The target is structural protein P5 from Gammaproteobacteria, possibly a single domain of it. Its binding site is mostly helical, pairing the C-terminal helix with an earlier helix and nearby loops.

Target sequence: MLHKAKQYTNLPRGIRNNNPLNIRENAGTDYQWEGERIKDDDPEFEEFTNPVYGIRAGARVLASYRRRGVVTLGDIIATWAPPTENDTESYINGVAQATGLQPYNTVEPNHYPALIAAMIRHENGIQPYSMELIRTGVALA

Starting nanobody (VHH): QLQLVESGGGLVQAGGSMRLSCAASRNIISYLMGWHRQAPGKQRELVAKIYEEFSVYADSVKGRFTISRDNTKNTVYLQMNSLKVEDTAVYYCAAQLLTTMEEYWGQGTQVTVSS

Co-folded model of the target and the binder:
Amino acid sequence: MLHKAKQYTNLPRGIRNNNPLNIRENAGTDYQWEGERIKDDDPEFEEFTNPVYGIRAGARVLASYRRRGVVTLGDIIATWAPPTENDTESYINGVAQATGLQPYNTVEPNHYPALIAAMIRHENGIQPYSMELIRTGVALA
Amino acid sequence: QLQLVESGGGLVQAGGSMRLSCAASRNIISYLMGWHRQAPGKQRELVAKIYEEFSVYADSVKGRFTISRDNTKNTVYLQMNSLKVEDTAVYYCAAQLLTTMEEYWGQGTQVTVSS
């Protein structure tokens, strides 16, 4: 156990889980994301067999926000990472700087790859994926 | 430019199987390929998508349908098993080039599932 725990501490949790946007498990539903791992080692967060599926899940959440009228960069991040549990202002500012959008700008679907890349960097401290992989996950959503 | 022609549709009894084919007029390796369907009076809906080794499915068809591709034949397939009456629709092949976002659609093939 100790050796395996040390091996896993070299990568952030989201990267190890192929869930780089840290999609939480929903205990009140039987919904299963495409590409979910069968064996669940993380009771709080989803685990995927490939990061394409984790990124796709995030893109589907963003699309759901848009359908509900949650469309500005600031509102998207505040919904994703509410201030009661997060430093949401810092997150918004980091994503705004990385994307070149202002918090009051409307995020269109063609912004999703860049937005997701910035969110991955914030969530994990690194963004290790190619933009081709991110665009693939978004396109599969 | 890219042309898509579906085939393999027809009449099938509930519980049966059918395979649709989509022949492309050129190499499809760089395209996200998909199947959509439209039942009478309903909006067109996604059935399945495939890019490289990654495939995704609508919830209503998971476990019953399989999308696949053969790049050497420039062809995409939809294997449909355990068919239900509610699978009755016109099925469309679609392609998207991710670098330009251009979309291409076939003319559709009718699938009718009888009880």

All structures were modelled, and whether a substitution strengthened, weakened or maintained binding was computed rather than measured. Numbering runs sequentially along each chain and follows no antibody scheme.

CDR2 supplied most of the starting interface. Its K49 hydrogen-bonded to the backbone of target A139, Y51 rested on target T136, and E52 lay near target E132. Binder F54 covered target N50, V52 and Y53, while binder V56 met target E34, R56 and L140. L32 in CDR1 and L98 in CDR3 both touched target A139, and framework K62 formed a salt bridge with target E34.

## Step 1: F54Y/S55T/L98I

F54Y/S55T/L98I, spanning CDR2 and CDR3, was predicted to boost binding over the start, and the variant became the current lead. Binder Y54 kept the phenylalanine's contacts and added target T136 and L140, while T55 preserved a backbone hydrogen bond to target Y53. In CDR3, position 98 shifted from target A139 to R135, and binder M101 reached target N110. Broader packing may explain the gain, but no substitution was isolated.

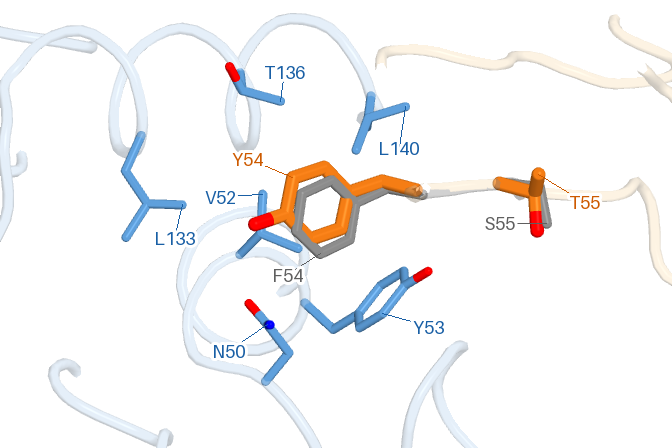
F54Y/S55T near target N50, V52, Y53, T136 and L140, with old side chains gray, new ones orange and target residues blue. Throughout, dashed lines are the polar contacts of just the one model drawn; the description keeps to bonds found in a majority of the models.

## Step 2: Y51T/V56D/T99W

With Y51T/V56D/T99W, predicted affinity fell sharply. In the current lead, Y51 hydrogen-bonded to target E132, V56 sat against target E34, R56 and L140, and T99 grazed target R135. The variant could not be placed reliably. An aspartate near target E34, the lost tyrosine ring or the bulky tryptophan could each have contributed.

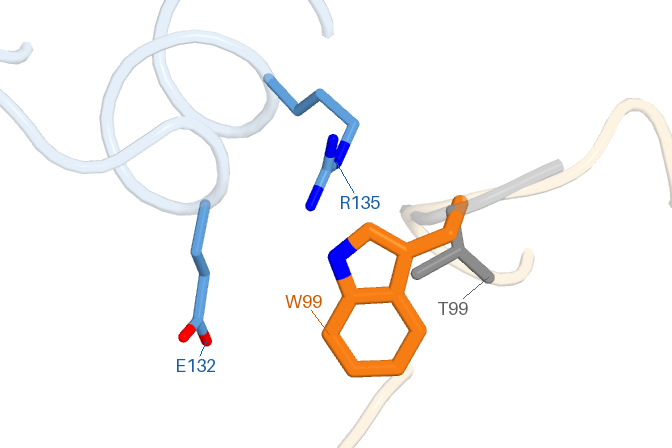
T99W overlaid on the earlier pose, beside target E132 and R135.

## Step 3: K49F

K49F in CDR2 was predicted to diminish binding greatly. The lysine had lain along target L140 and hydrogen-bonded to the backbone of A139 and A141. Phenylalanine's side chain cannot donate such bonds, which may be why no convincing complex emerged.

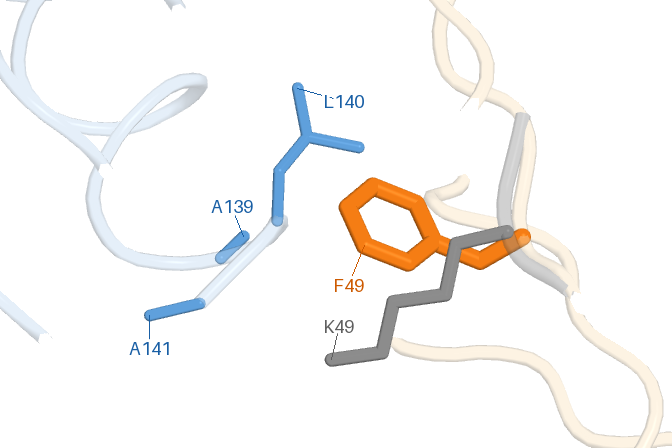
K49F overlaid on the earlier pose, beside target A139, L140 and A141.

## Step 4: L32I/V56Y/I98W

Predicted affinity fell steeply with L32I/V56Y/I98W, which altered all three CDRs. Binder L32 had packed against target A139 and L140, binder V56 also against L140, and binder I98 against target R135. The variant's placement was uncertain. Two large rings may have crowded the interface, although the changed branching at position 32 could also have mattered.

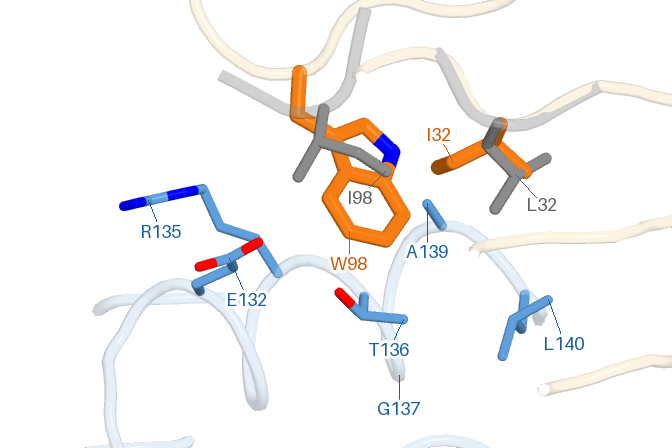
L32I/I98W overlaid on the earlier pose, near target R135, T136, A139 and L140.

## Step 5: Y51H

Y51H in CDR2 left predicted affinity about the same, so the current lead kept its tyrosine. Histidine still rested on target T136 but lost the hydrogen bond to E132. That bond therefore appeared dispensable, at least with another polar ring in place.

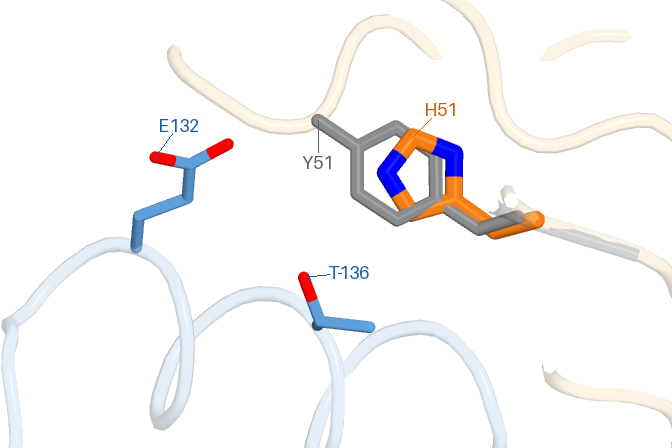
Y51H beside target E132 and T136.

## Step 6: K49S

K49S caused a large fall in predicted affinity and left no dependable binding geometry. Serine can donate a hydrogen bond, but it was probably too short to reach the backbone of target A139 and A141 or to cover L140. Together with K49F, this suggested a need for lysine's combination of length and charge, which suits the exposed carbonyls at a helix end.

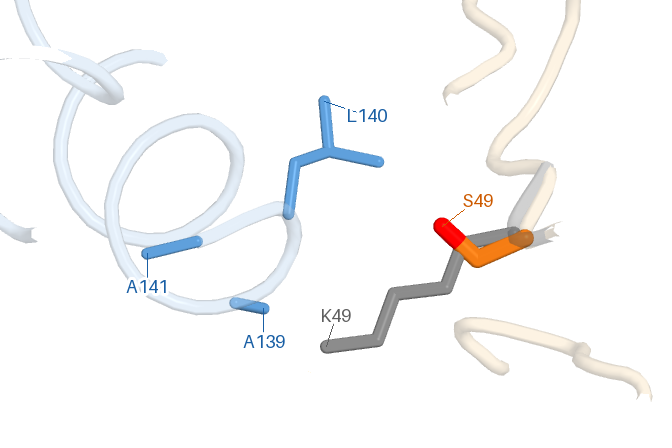
K49S on the earlier pose, with target A139, L140 and A141.

## Step 7: T55W/V56K

The CDR2 pair T55W/V56K was predicted to diminish binding severely. Binder T55 had bonded to target Y53 through its backbone, and binder V56 had fitted among target E34, R56 and L140. Without a trustworthy model of the variant, crowding by tryptophan and repulsion between lysine and target R56 both remained possible causes.

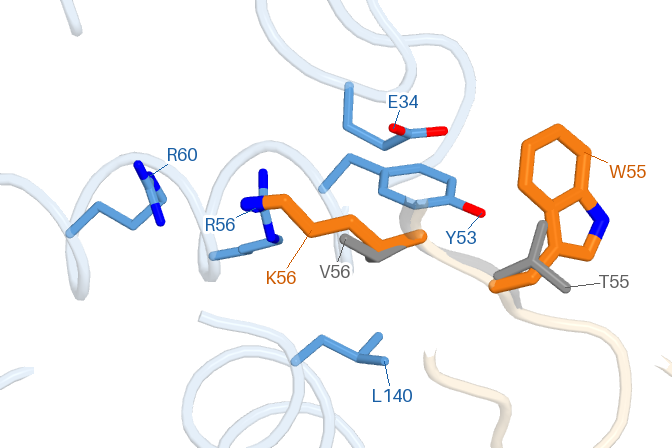
T55W/V56K on the earlier pose, with target E34, Y53, R56, R60 and L140.

## Step 8: T99A

Predicted affinity rose with T99A in CDR3, which joined the current lead. Alanine, like threonine, only brushed target R135, but its neighbours changed. Binder Q96 gained packing against target A139, binder I98 formed a backbone hydrogen bond to target R135, and binder M101 left target N110 for R135. The smaller side chain plausibly let the loop settle against the helix.

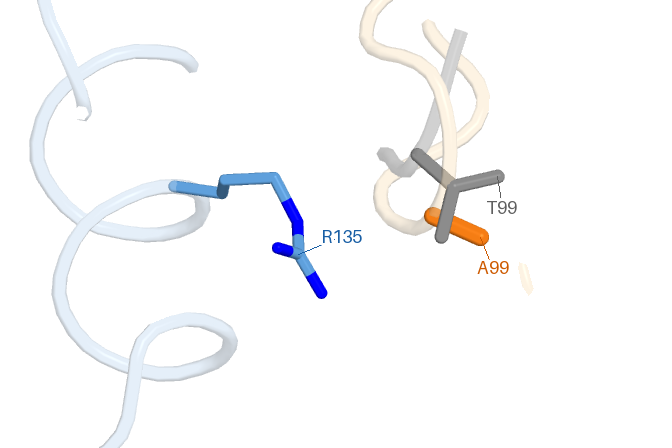
T99A beside target R135.

## Step 9: L32F/Y51H

L32F/Y51H was predicted to diminish binding greatly, and the variant found no reliable position. Binder L32 had contacted target A139 and L140, and binder Y51 target E132 and T136. Since Y51H alone had been neutral in the previous lead, the likelier cause was a phenylalanine too large for the space at CDR1.

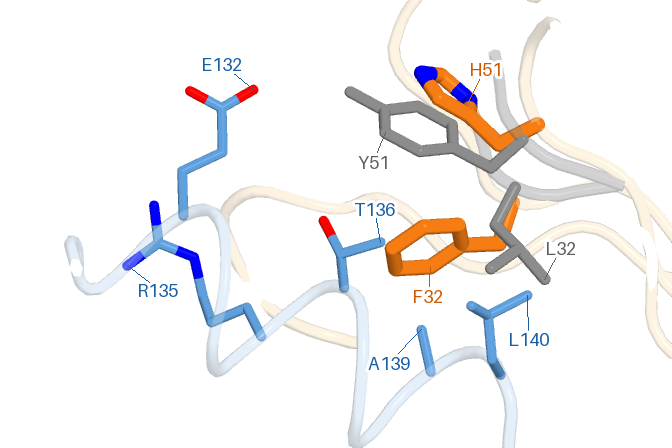
L32F/Y51H on the earlier pose, near target E132, T136, A139 and L140.

## Step 10: L32V/Q96M/A99Q

L32V/Q96M/A99Q left predicted affinity essentially unchanged and was not carried forward. Binder V32 still met target A139 and L140, while in CDR3, M96 stayed on target A139 and Q99 skimmed target R135. Binder I98 gained packing against target R135 and T136, but binder Y51 lost its bond to target E132, and binder V56 parted from target L140. These shifts may have cancelled out.

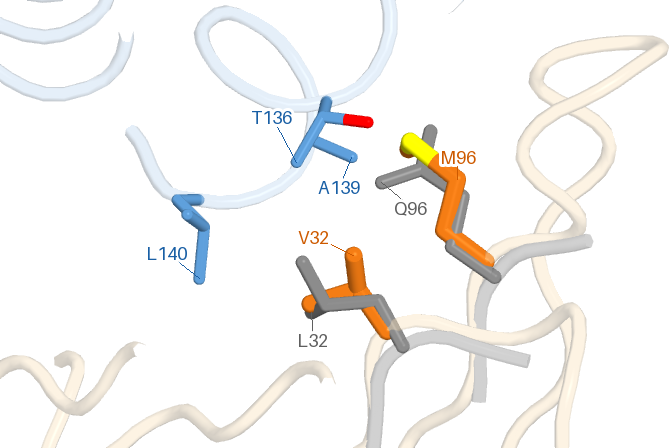
L32V/Q96M near target T136, A139 and L140.

## Step 11: T55I/Y57H/I98Y

With T55I/Y57H/I98Y, predicted affinity fell far below that of the current lead. In CDR2, T55 had by then only light contact with target E34 and Y53, and Y57 with target E34, whereas binder I98 held its backbone bond to target R135. A large ring at position 98 might have displaced CDR3, but the model was too uncertain to show a cause.

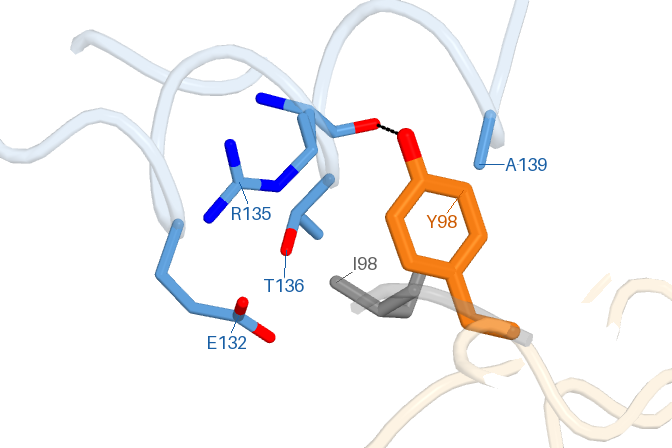
I98Y near target E132, R135, T136 and A139.

## Step 12: L32I/K49S/V56W

L32I/K49S/V56W was predicted to diminish binding sharply. All three original residues had touched target L140, and replacing them gave no credible complex. K49S had been very damaging alone and may have sufficed here, so little could be concluded about the other two substitutions.

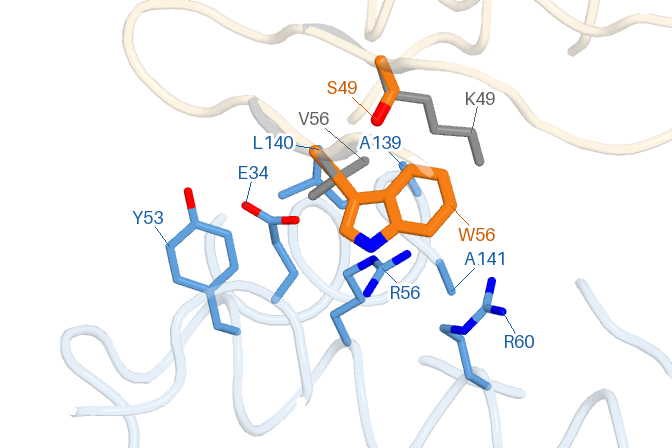
K49S/V56W on the earlier pose, near target E34, R56, A139, L140 and A141.

## Step 13: K49L/Y54W

Predicted affinity fell heavily with K49L/Y54W in CDR2, and the binding geometry was unresolved. Leucine could mimic lysine's hydrocarbon stem against target L140, but not its hydrogen bond to A139, consistent with the other losses at this position. Any effect of tryptophan on the patch around target V52 and Y53 could not be separated.

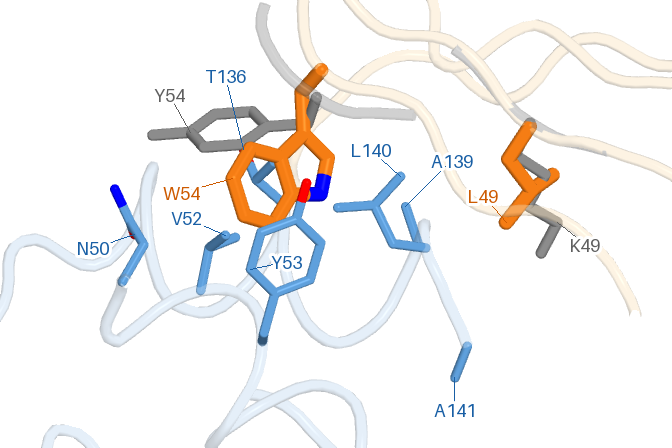
K49L/Y54W on the earlier pose, near target N50, V52, Y53, A139 and L140.

## Step 14: M101G

M101G in CDR3 was predicted to diminish binding. Methionine had spread across target R135, V138 and A139, whereas glycine made no lasting contact. Binder I98 also lost its backbone bond to target R135, suggesting that the long nonpolar side chain both covered the helix and steadied the loop.

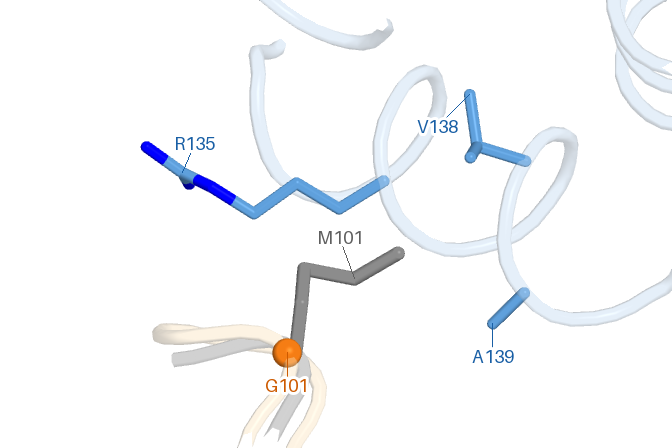
M101G beside target R135, V138 and A139.

## Step 15: L32V/Y51F/M101S

L32V/Y51F/M101S brought a large fall in predicted affinity. Binder V32 kept target A139 but lost L140, from which binder Y54 and V56 also withdrew. Binder F51 stayed on target T136 without bonding to E132. Like glycine, S101 made no stable contact, and binder I98 again lost its bond to target R135. Removing methionine probably explained part of the fall, with looser packing around target L140 adding to it.

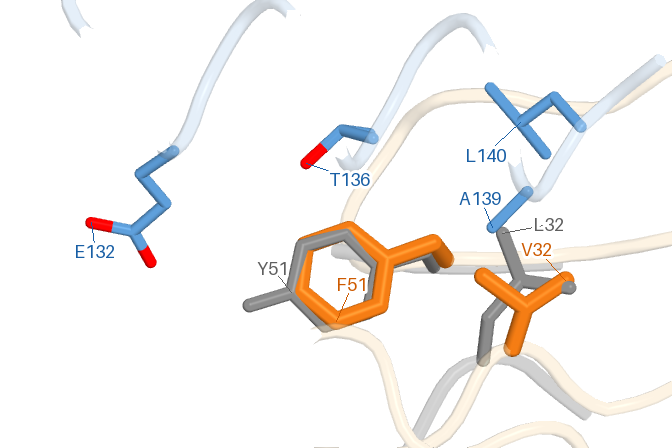
L32V/Y51F near target E132, T136, A139 and L140.

## Step 16: Y51R

Y51R was predicted to diminish binding drastically. Tyrosine had packed against target T136 and bonded to E132. Although arginine might have paired with that glutamate, no well-defined complex resulted. Given the tolerance for histidine, a ring against target T136 seemed more useful here than a complementary charge.

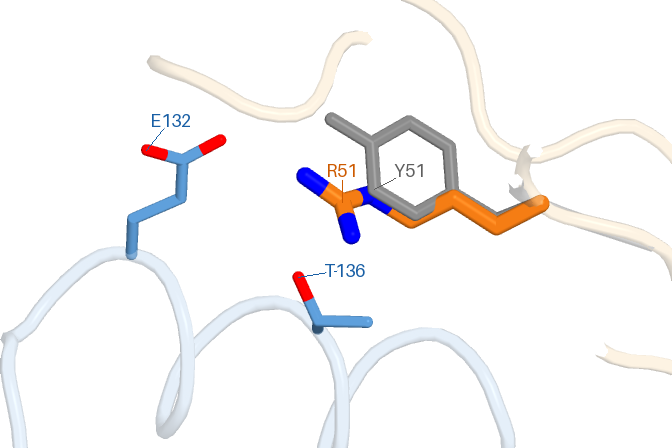
Y51R on the earlier pose, beside target E132 and T136.

## Step 17: E52K/Y54F

With E52K/Y54F in CDR2, predicted affinity rose, and the variant became the current lead. Binder K52 replaced a like-charge encounter with a salt bridge to target E132. Restoring binder F54 gave up target T136 but retained N50, V52, Y53 and L140. The charge reversal was the likelier source of the gain, although neither substitution was tested alone.

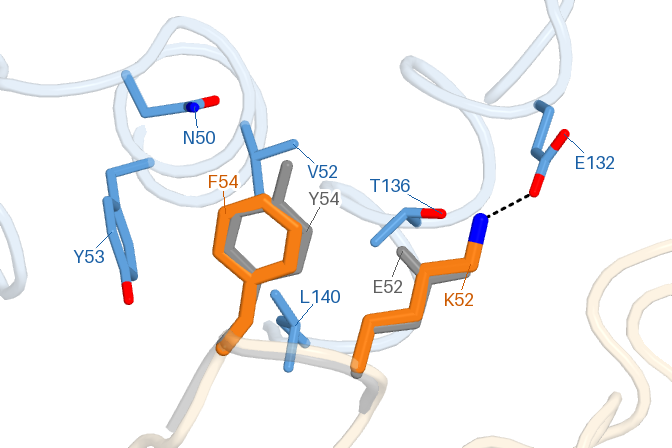
E52K/Y54F near target N50, V52, Y53, E132, T136 and L140.

## The overall lead

The step 17 variant was the best overall, differing from the start by E52K/S55T/L98I/T99A. Its predicted affinity was far higher than the start's, and its interface was modelled with moderate confidence.

Final sequence: QLQLVESGGGLVQAGGSMRLSCAASRNIISYLMGWHRQAPGKQRELVAKIYKEFTVYADSVKGRFTISRDNTKNTVYLQMNSLKVEDTAVYYCAAQLIATMEEYWGQGTQVTVSS

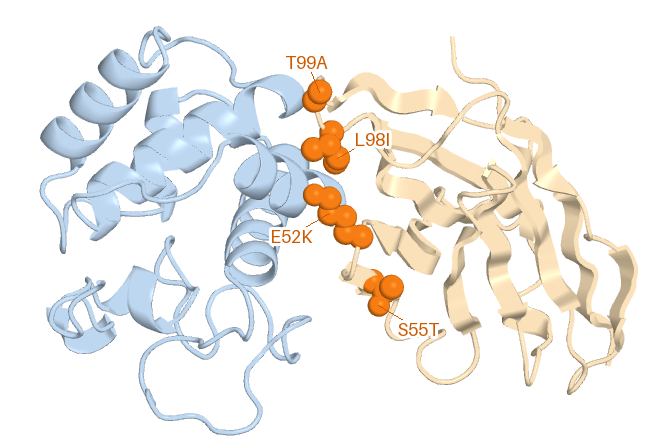
The final complex, with the target pale blue, the binder pale orange and side chains that differ from the start as orange spheres.

## What the target wants from a binder

The predictions favored a close fit around the end of the target's last helix. Binder K49 bonded to the backbone of target A139 and A141, supported by aliphatic L32 and V56 against target L140. Elsewhere in CDR2, they favored tyrosine or histidine at 51 over target T136, phenylalanine or tyrosine at 54 beside target Y53, and probably lysine at 52 facing target E132. Framework K62 kept its salt bridge to target E34 but was never varied.

In CDR3, the favored arrangement combined alanine at 99, a backbone bond from I98 to target R135, and methionine at 101, which finally covered target P113, R135, V138 and A139.

The predictions argued most directly against replacing binder K49, placing arginine at 51 or stripping away the M101 side chain. Large rings at binder positions 32, 55, 56 and 98, and either charge at 56, also accompanied steep predicted losses, though only in combination with other substitutions.